The target is the flagellar protein FliJ from Eubacteriales, and the binder is a 66-residue helical minibinder.

Target sequence: MAKFKFSLKSVEKYRNITLDEAKAHYAKAVADVGRQEQVISKINEEIANINRELNEKNSQGITILEYQGYKVYIKIQENNLKNEEEKLKGLKKIENRRRRELITAKTDVMSIEKLREKRFEEHRKEEGKKEALATEEFISNQLSSRK

Starting binder: MTLIELFIKSLELKNEATEESFEEFQEVKKEFNKKVEKKFGLTEKSNNFSGYFDKLIEKFEEALAA

Predicted starting complex, target first:
């Protein structure tokens, strides 16, 4: 019973290494997007809170200095938000590219796994033929030794 | 104090324009920048929050000149 040897074993190992690298790159890209979304969420929350505070101070009386300070702060934060949203778009593009690379790497591993399965079945069939022949020779020898 | 409260305090201190208010202004600026880093995770690579306090002061002064 000969052991099955797969001639593309080193290619299979390389493709699995590439898959592991693609998984890591994708995980990092996902994490980067998540962190950026948290920054954007914090800016939105701050703007909402500041607008609420300004409305309350307006009803209670506010100095011109305070009012102008609030307006300037809100405007600058709205500009920061716009810039952070553009950064998020870039990070999402990277995430999409890494996801596609991961799918490709997975497909490449799957294709060589299917080839290995096919070669193993071919090996099994050939070993079965050898075993059947050995059985016939054994039976034939037993019969001839009876005469 | 929140970031907006620190900014408003800094404007009030700048408007007072005394030696004592100038020194307090510098401490308020330091506290503001510290809170920005903590709240938004600002690093040297984040251009949007680099110099944020100075941008706020500059924009406020522009609004006053108008």
């Amino acid at each position: 019973m000969a052991k099955f040897k797969f001639s593309l074993k080193s290619v299979e190992k390389y493709r699995n290494i590439t898959l592991d690298e693609a998984k890591a790159h994708y995980a990092k890209a996902v994490a980067d997007v998540g962190r950026q979304e948290q920054v954007i969420s914090k800016i939105n929350e701050e703007i909402a809170n500041i607008n609420r505070e300004l409305n309350e101070k307006n009803s209670q009386g506010i100095t011109i200095l305070e009012y102008q300070g609030y307006k300037v702060y809100i405007k600058i934060q709205e500009n920061n938000l716009k810039n952070e949203e553009e950064k998020l778009k870039g990070l999402k593009k990277i995430e999409n590219r890494r996801r596609r690379e991961l799918i490709t790497a997975k497909t490449d591993v799957m294709s060589i796994e299917k080839l290995r399965e096919k070669r193993f079945e071919e090996h099994r069939k050939e070993e079965g033929k050898k075993e059947a022949l050995a059985t016939e020779e054994f039976i034939s020898n037993q019969l001839s030794s009876r005469k | 104090m929140t970031l907006i409260e620190l900014f408003i305090k800094s404007l009030e201190l700048k408007n007072e324009a005394t030696e004592e208010s100038f020194e307090e202004f510098q401490e308020v600026k330091k506290e503001f920048n510290k809170k920005v880093e903590k709240k938004f995770g600002l690093t040297e690579k984040s251009n949007n929050f680099s110099g944020y306090f100075d941008k706020l002061i500059e924009k406020f002064e522009e609004a006053l000149a108008a």

The site is a helical surface running from target V39 to E53 and from L65 to K87. It includes the nonpolar I43, I50, V72 and I76, the aromatic Y70 and Y73, and polar groups such as E46, N80 and E84. Every structure and binding change here is a model's prediction, not a measurement. Mutations always refer to the binder, and the incumbent is the best design so far.

Trial 1 makes K59R/F60Y in helix 3, where K59 rests on target I76 and F60 on target Q68, G69 and V72. The pair is probably a neutral change, and the starting design remains the incumbent. Both new side chains keep the old partners, and binder E12 picks up target L65. Preserving the charge and the ring seems to preserve the fit.

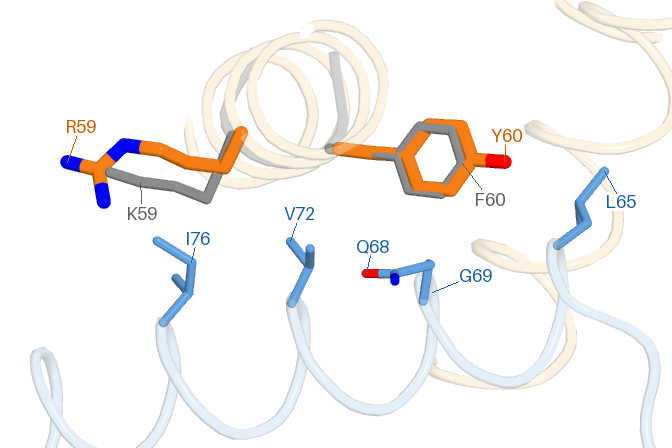
K59R and F60Y near target Q68, G69, V72 and I76, with old side chains gray, new ones orange and target residues blue. Each close-up shows one of several predicted models, with close polar atoms joined by dashes; a bond that most other predictions lack is treated as absent in the text.

Trial 2 is F40L/N48S/F49S. F40 lies against target K42 and I43, loop residue N48 hydrogen-bonds to target N83 and E84, and F49 touches target I43. The predicted outcome is a large loss of affinity. The model cannot place this variant reliably. Removing both rings plausibly strips the cover from target I43, though the mutations cannot be separated.

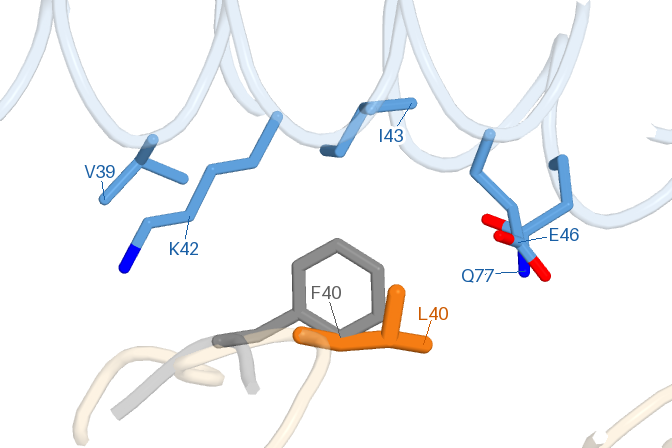
F40L beside target K42, I43 and E46.

Trial 3 makes L3F/F7K in helix 1. L3 contacts target Y73, and F7 covers target G69 and Y73. The computed effect on binding is strongly unfavorable, with no dependable pose. Glycine leaves a shallow spot that suits a ring, and a charged lysine may fit it poorly, but the bulkier F3 could also be responsible.

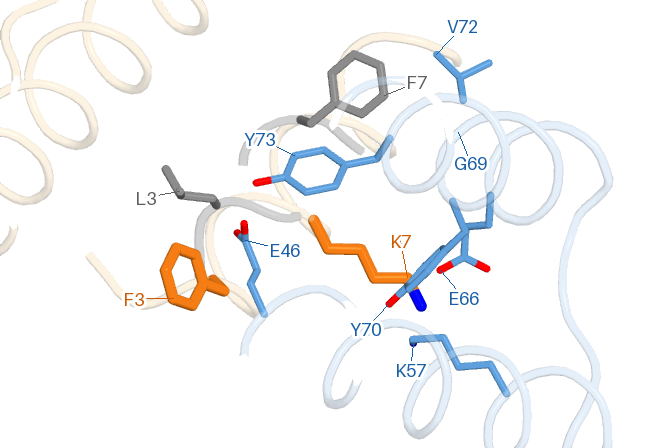
L3F and F7K, overlaid on the earlier design's pose, near target G69, Y70 and Y73.

Trial 4 is F40S/S46K/K59Y. F40 sits on target K42 and I43, loop residue S46 grazes target E84, and K59 touches target I76. The model expects improved binding, and all these mutations carry forward. S40 only brushes target V39, K46 still grazes target E84, and Y59 has no lasting contact.

The pose shifts, however. Binder F7 spreads onto target V72 and I76, F49 now lies on target Y73, I76 and Q77, and N48 bonds to target N80. Binder E12 leaves the like-charged target E66 for L65. This reseating probably explains the gain, but no single mutation can be credited.

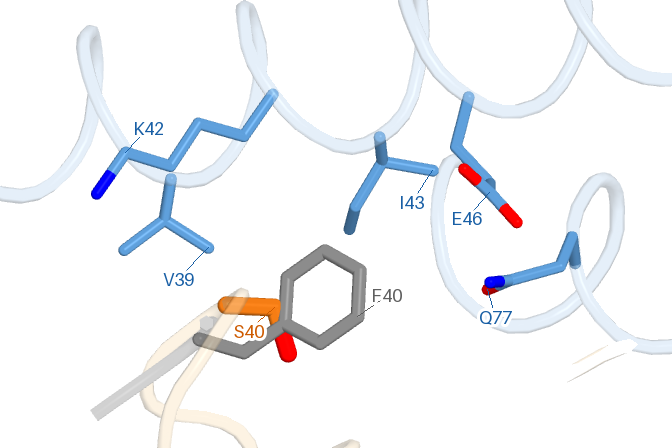
F40S beside target V39, K42 and I43.

Trial 5 introduces K35A/S40L in helix 2. K35 has no stable target contact, and S40 brushes target V39. The pair produces a large predicted loss in binding, and the complex becomes uncertain. The old contacts do not explain this. Leucine may disturb the shifted pose, or K35 may matter to the binder itself.

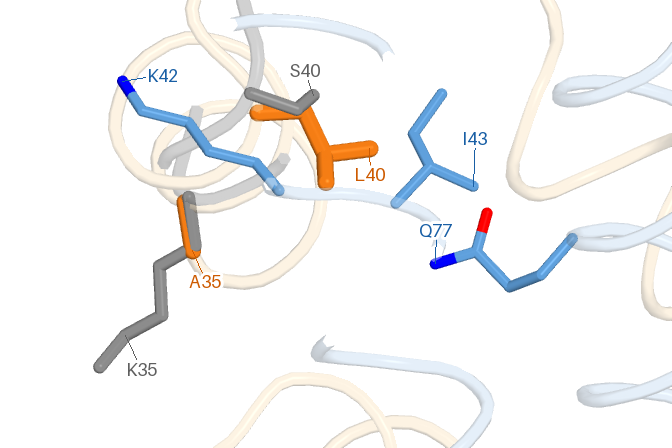
K35A and S40L, shown with target K42, I43 and Q77.

Trial 6 is I4L/N48S/F49S. I4 nestles among target I50, Y70 and Y73, N48 hydrogen-bonds to target N80, and F49 covers target Y73, I76 and Q77. So mutated, the binder is predicted to bind far less strongly. L4 keeps its partners, but neither serine holds the target. The pose moves, pulling binder L3 off target Y73 and F7 off target V72 and I76. The serines are the likelier cause, being too short to replace what they remove.

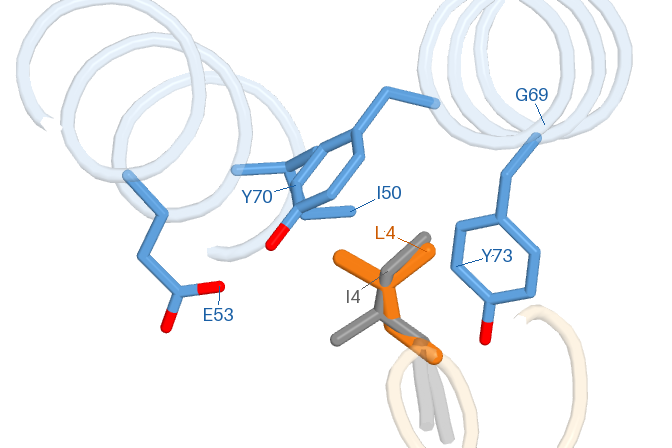
I4L among target I50, Y70 and Y73.

Trial 7 makes S40F alone, restoring the original ring where serine skims target V39. The model marks this as probably a much worse binder and finds no reliable pose. The ring may be incompatible with the way this incumbent sits, although the contacts do not show why.

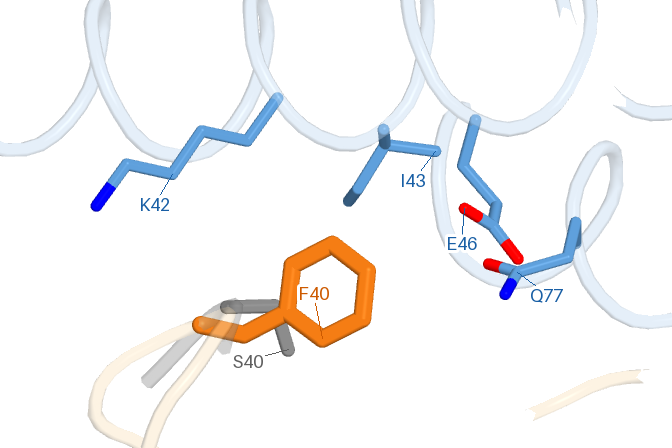
S40F near target K42, I43 and E46.

Trial 8 is I4A/F7Y. I4 meets target I50, Y70 and Y73, while F7 spans target G69, V72, Y73 and I76. The prediction is a large loss of affinity, with the binder's placement unresolved. Alanine would leave a gap and tyrosine would bring a hydroxyl onto a largely nonpolar patch, so either could be costly.

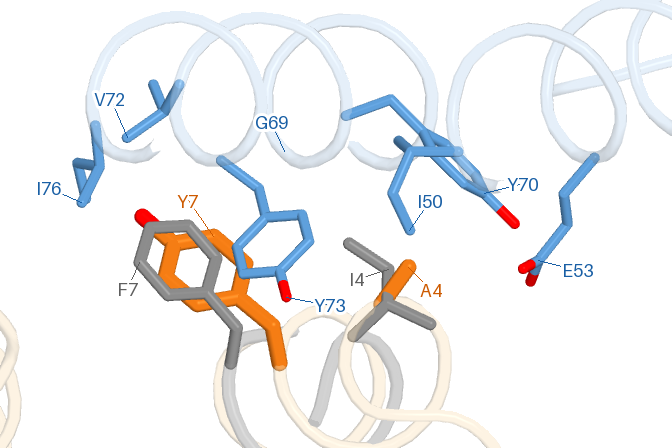
I4A and F7Y near target I50, G69, Y70, V72, Y73 and I76.

Trial 9 makes N48K/Y52H. N48 hydrogen-bonds to target N80, and Y52 in helix 3 rests on target V72 and I76. The modelled effect on binding is favorable, and this variant becomes the incumbent. K48 keeps the backbone bond to target N80 and lies along N79, N80 and N83, while the smaller H52 retains only target I76. Binder L42 gains target V39 as L11 loosens from target L65. Lysine's long chain may cover the asparagines better, though histidine could contribute too.

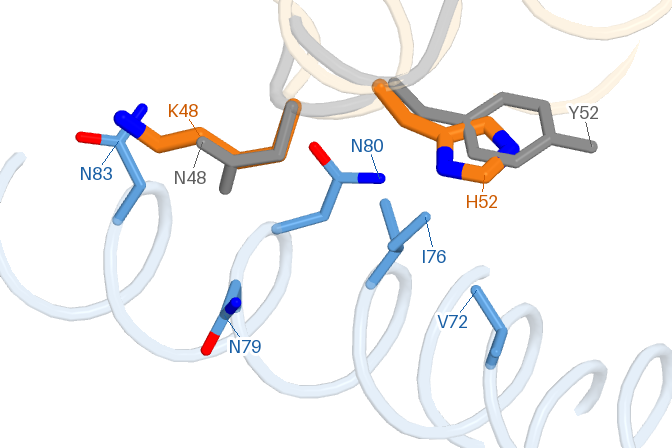
N48K and Y52H with target V72, I76, N79, N80 and N83.

Trial 10 is I4V/L11I/F32L. I4 contacts target I50, Y70 and Y73, L11 skims target L65 and G69, and F32 in helix 2 leans on target Y73. The model expects diminished binding, so the incumbent stands. V4 keeps its partners and I11 reaches target L65, but L32 loses the tyrosine. Thinner packing around target Y73 is a plausible cause.

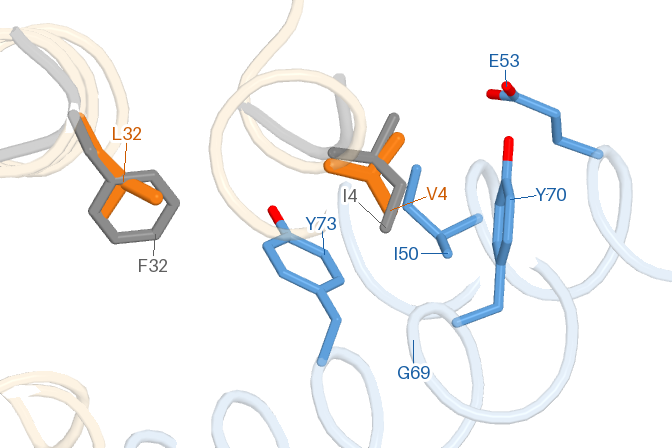
I4V and F32L near target I50, Y70 and Y73.

Trial 11 introduces F49M, replacing the ring on target Y73, I76 and Q77. It produces a large computed loss in binding. Methionine keeps target Y73 and I76 but misses Q77. Binder L3 also loses target Y73, and binder L42 loses target N80 and E84. Hydrophobicity alone seems insufficient here, and the phenyl ring's shape may hold neighboring contacts in place.

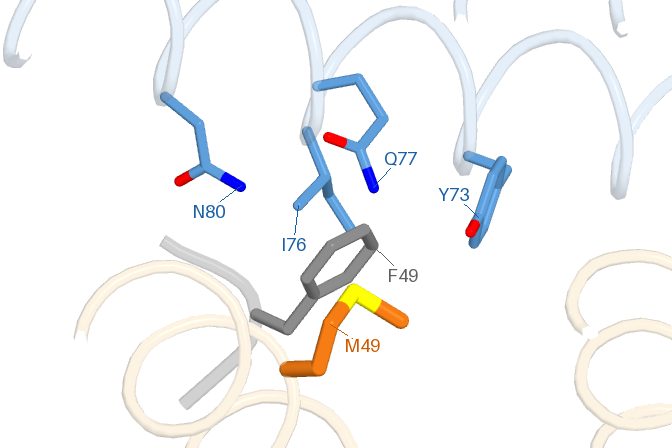
F49M against target Y73, I76, Q77 and N80.

Trial 12 makes L3F alone, at a leucine touching target Y73. With it, the binder is expected to bind much less strongly. F3 still meets the tyrosine, but binder L42 comes away from target V39, N80 and E84. The added bulk may tilt the binder, at a cost to the far end of the interface.

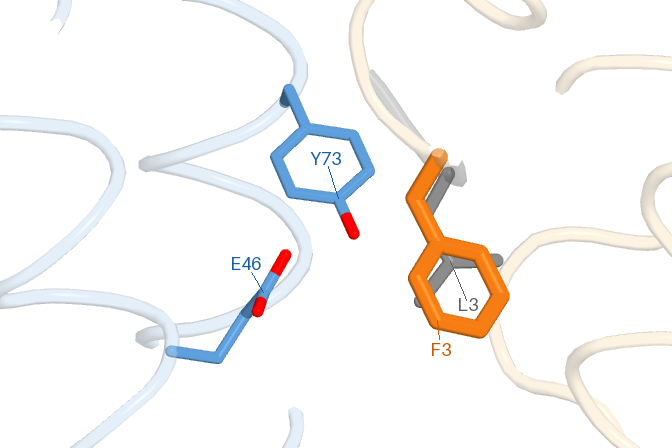
L3F shown with target E46 and Y73.

Trial 13 is K48D/K55Q/Y59R. K48 lies along target N79, N80 and N83, whereas K55 and Y59 hold no persistent contacts. The variant is modelled as probably a worse binder. D48 keeps only target N79 and loses the backbone bond to N80, while Q55 and R59 remain unengaged. Binder L42 gains target I43. Aspartate is the likeliest cause, being short and carrying the same charge as nearby target E84.

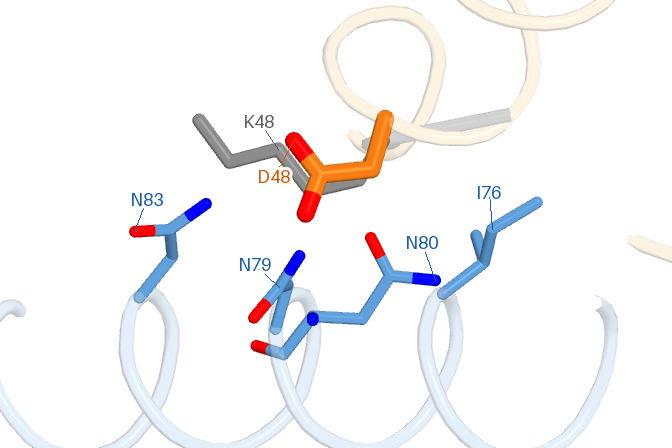
K48D near target N79, N80 and N83.

Trial 14 makes F32Y, adding a hydroxyl to the ring that leans on target Y73. The predicted outcome is a large loss of affinity, without a trustworthy pose. The position may lack room or a hydrogen-bond partner for the hydroxyl, either at the interface or within the binder.

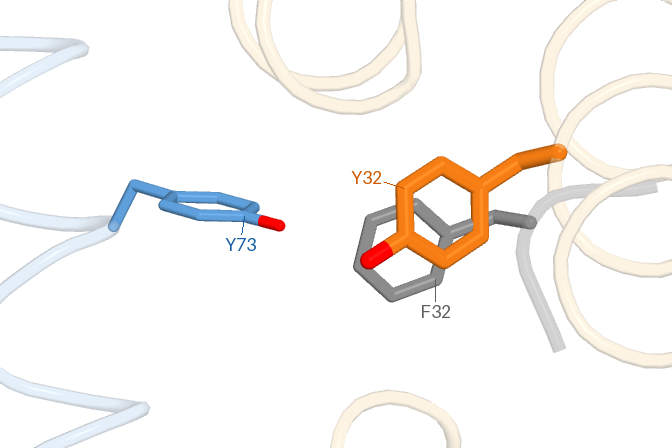
F32Y beside target Y73.

Trial 15 is F7Q/K39Q/F49L. F7 covers target G69, V72, Y73 and I76, K39 forms a salt bridge with target E46, and F49 contacts target Y73, I76 and Q77. The computed effect is strongly unfavorable, and no clear binding arrangement emerges. Central rings and a charge pair disappear together, so their individual costs are unknown.

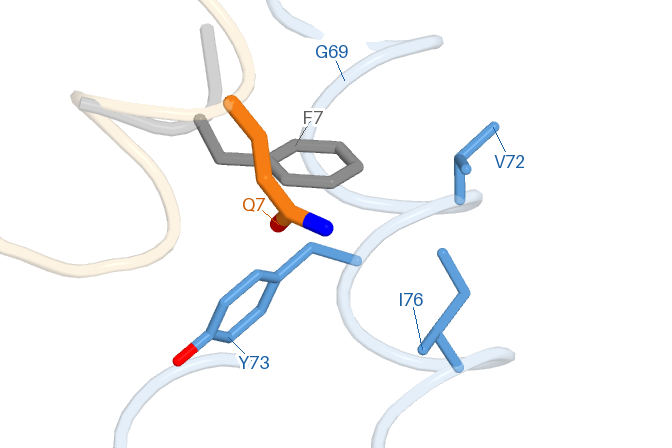
F7Q, overlaid on the earlier design's pose, with target G69, V72, Y73 and I76.

Trial 16 makes L42K/K46A in the loop. Binder L42 rests on target V39, N80 and E84, and binder K46 grazes target N83, E84 and K87. The model expects greatly diminished binding and cannot settle on a pose. Leucine may be a nonpolar anchor between the target's helices, though losing the positive charge at 46 could also matter.

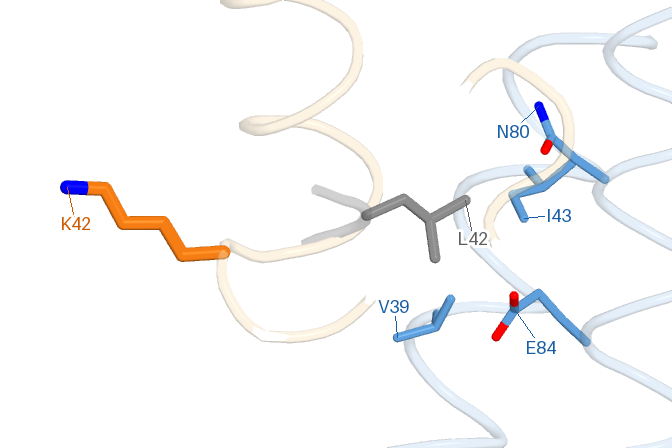
L42K, overlaid on the earlier design's pose, near target V39, I43, N80 and E84.

Trial 17 introduces K48Y/F49Y. K48 runs along target N79, N80 and N83, and F49 sits on target Y73, I76 and Q77. The pair produces a large predicted loss in binding. Y48 touches target N80 and hydrogen-bonds to E84, and Y49 hydrogen-bonds to target Q77. Yet the backbone bond to target N80 is gone, binder L3 leaves target Y73, and binder L42 leaves target N80 and E84. The new bonds apparently do not repay the disrupted packing.

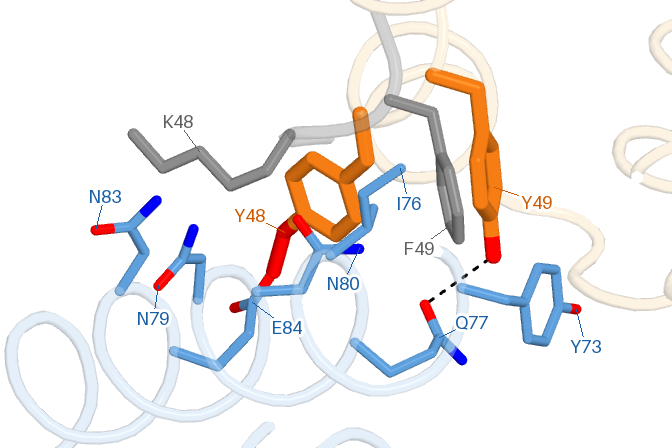
K48Y and F49Y with target Y73, I76, Q77, N80 and E84.

Trial 18 makes S40F on the current incumbent, where serine lightly touches target V39 and K42. The binder is predicted to bind more strongly, and the mutation is kept. F40 settles against target K42, I43 and E46, while binder L42 gives up target V39. The same mutation was strongly unfavorable in trial 7, and the backgrounds differ only by N48K/Y52H. That pair presumably seats the binder so that the ring can add useful packing.

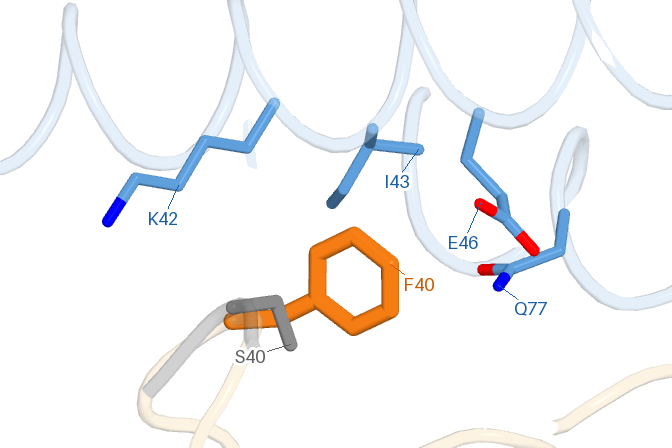
S40F near target K42, I43 and E46.

The trial 18 variant is the best overall. It differs from the start by S46K/N48K/Y52H/K59Y, has a confidently modelled interface, and is predicted to bind far better.

Final binder: MTLIELFIKSLELKNEATEESFEEFQEVKKEFNKKVEKKFGLTEKKNKFSGHFDKLIEYFEEALAA

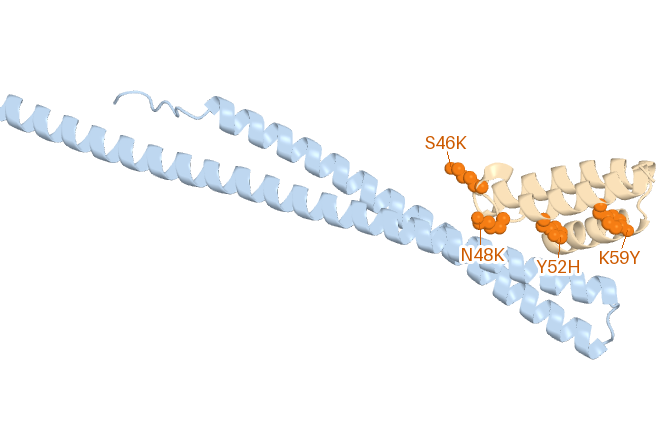
The final complex, with the target pale blue, the binder pale orange and side chains that differ from the start as orange spheres.

The predictions favor close nonpolar packing around target Y73 and I76. Binder L3, I4, F7, F32 and F49 surround the tyrosine, with I4 also reaching target I50 and Y70, and F7 covering target G69 and V72. Single mutations support leucine over phenylalanine at 3, phenylalanine over tyrosine at 32, and phenylalanine over methionine at 49. The case for I4 and F7 rests on combined mutations.

Around this core, the model prefers a long lysine at binder 48 along target N79, N80 and N83, paired with H52 on target I76. The best design also keeps binder L42 against target N80 and E84, and binder K39 bridged to target E46. Phenylalanine at binder 40 helps on target K42, I43 and E46, but that benefit appears only with K48 and H52 present.

The predictions argue against shrinking the core side chains, adding hydroxyls or charges to them, shortening residue 48, or trading packing for new hydrogen bonds. They also favor retesting a mutation once its surroundings have changed.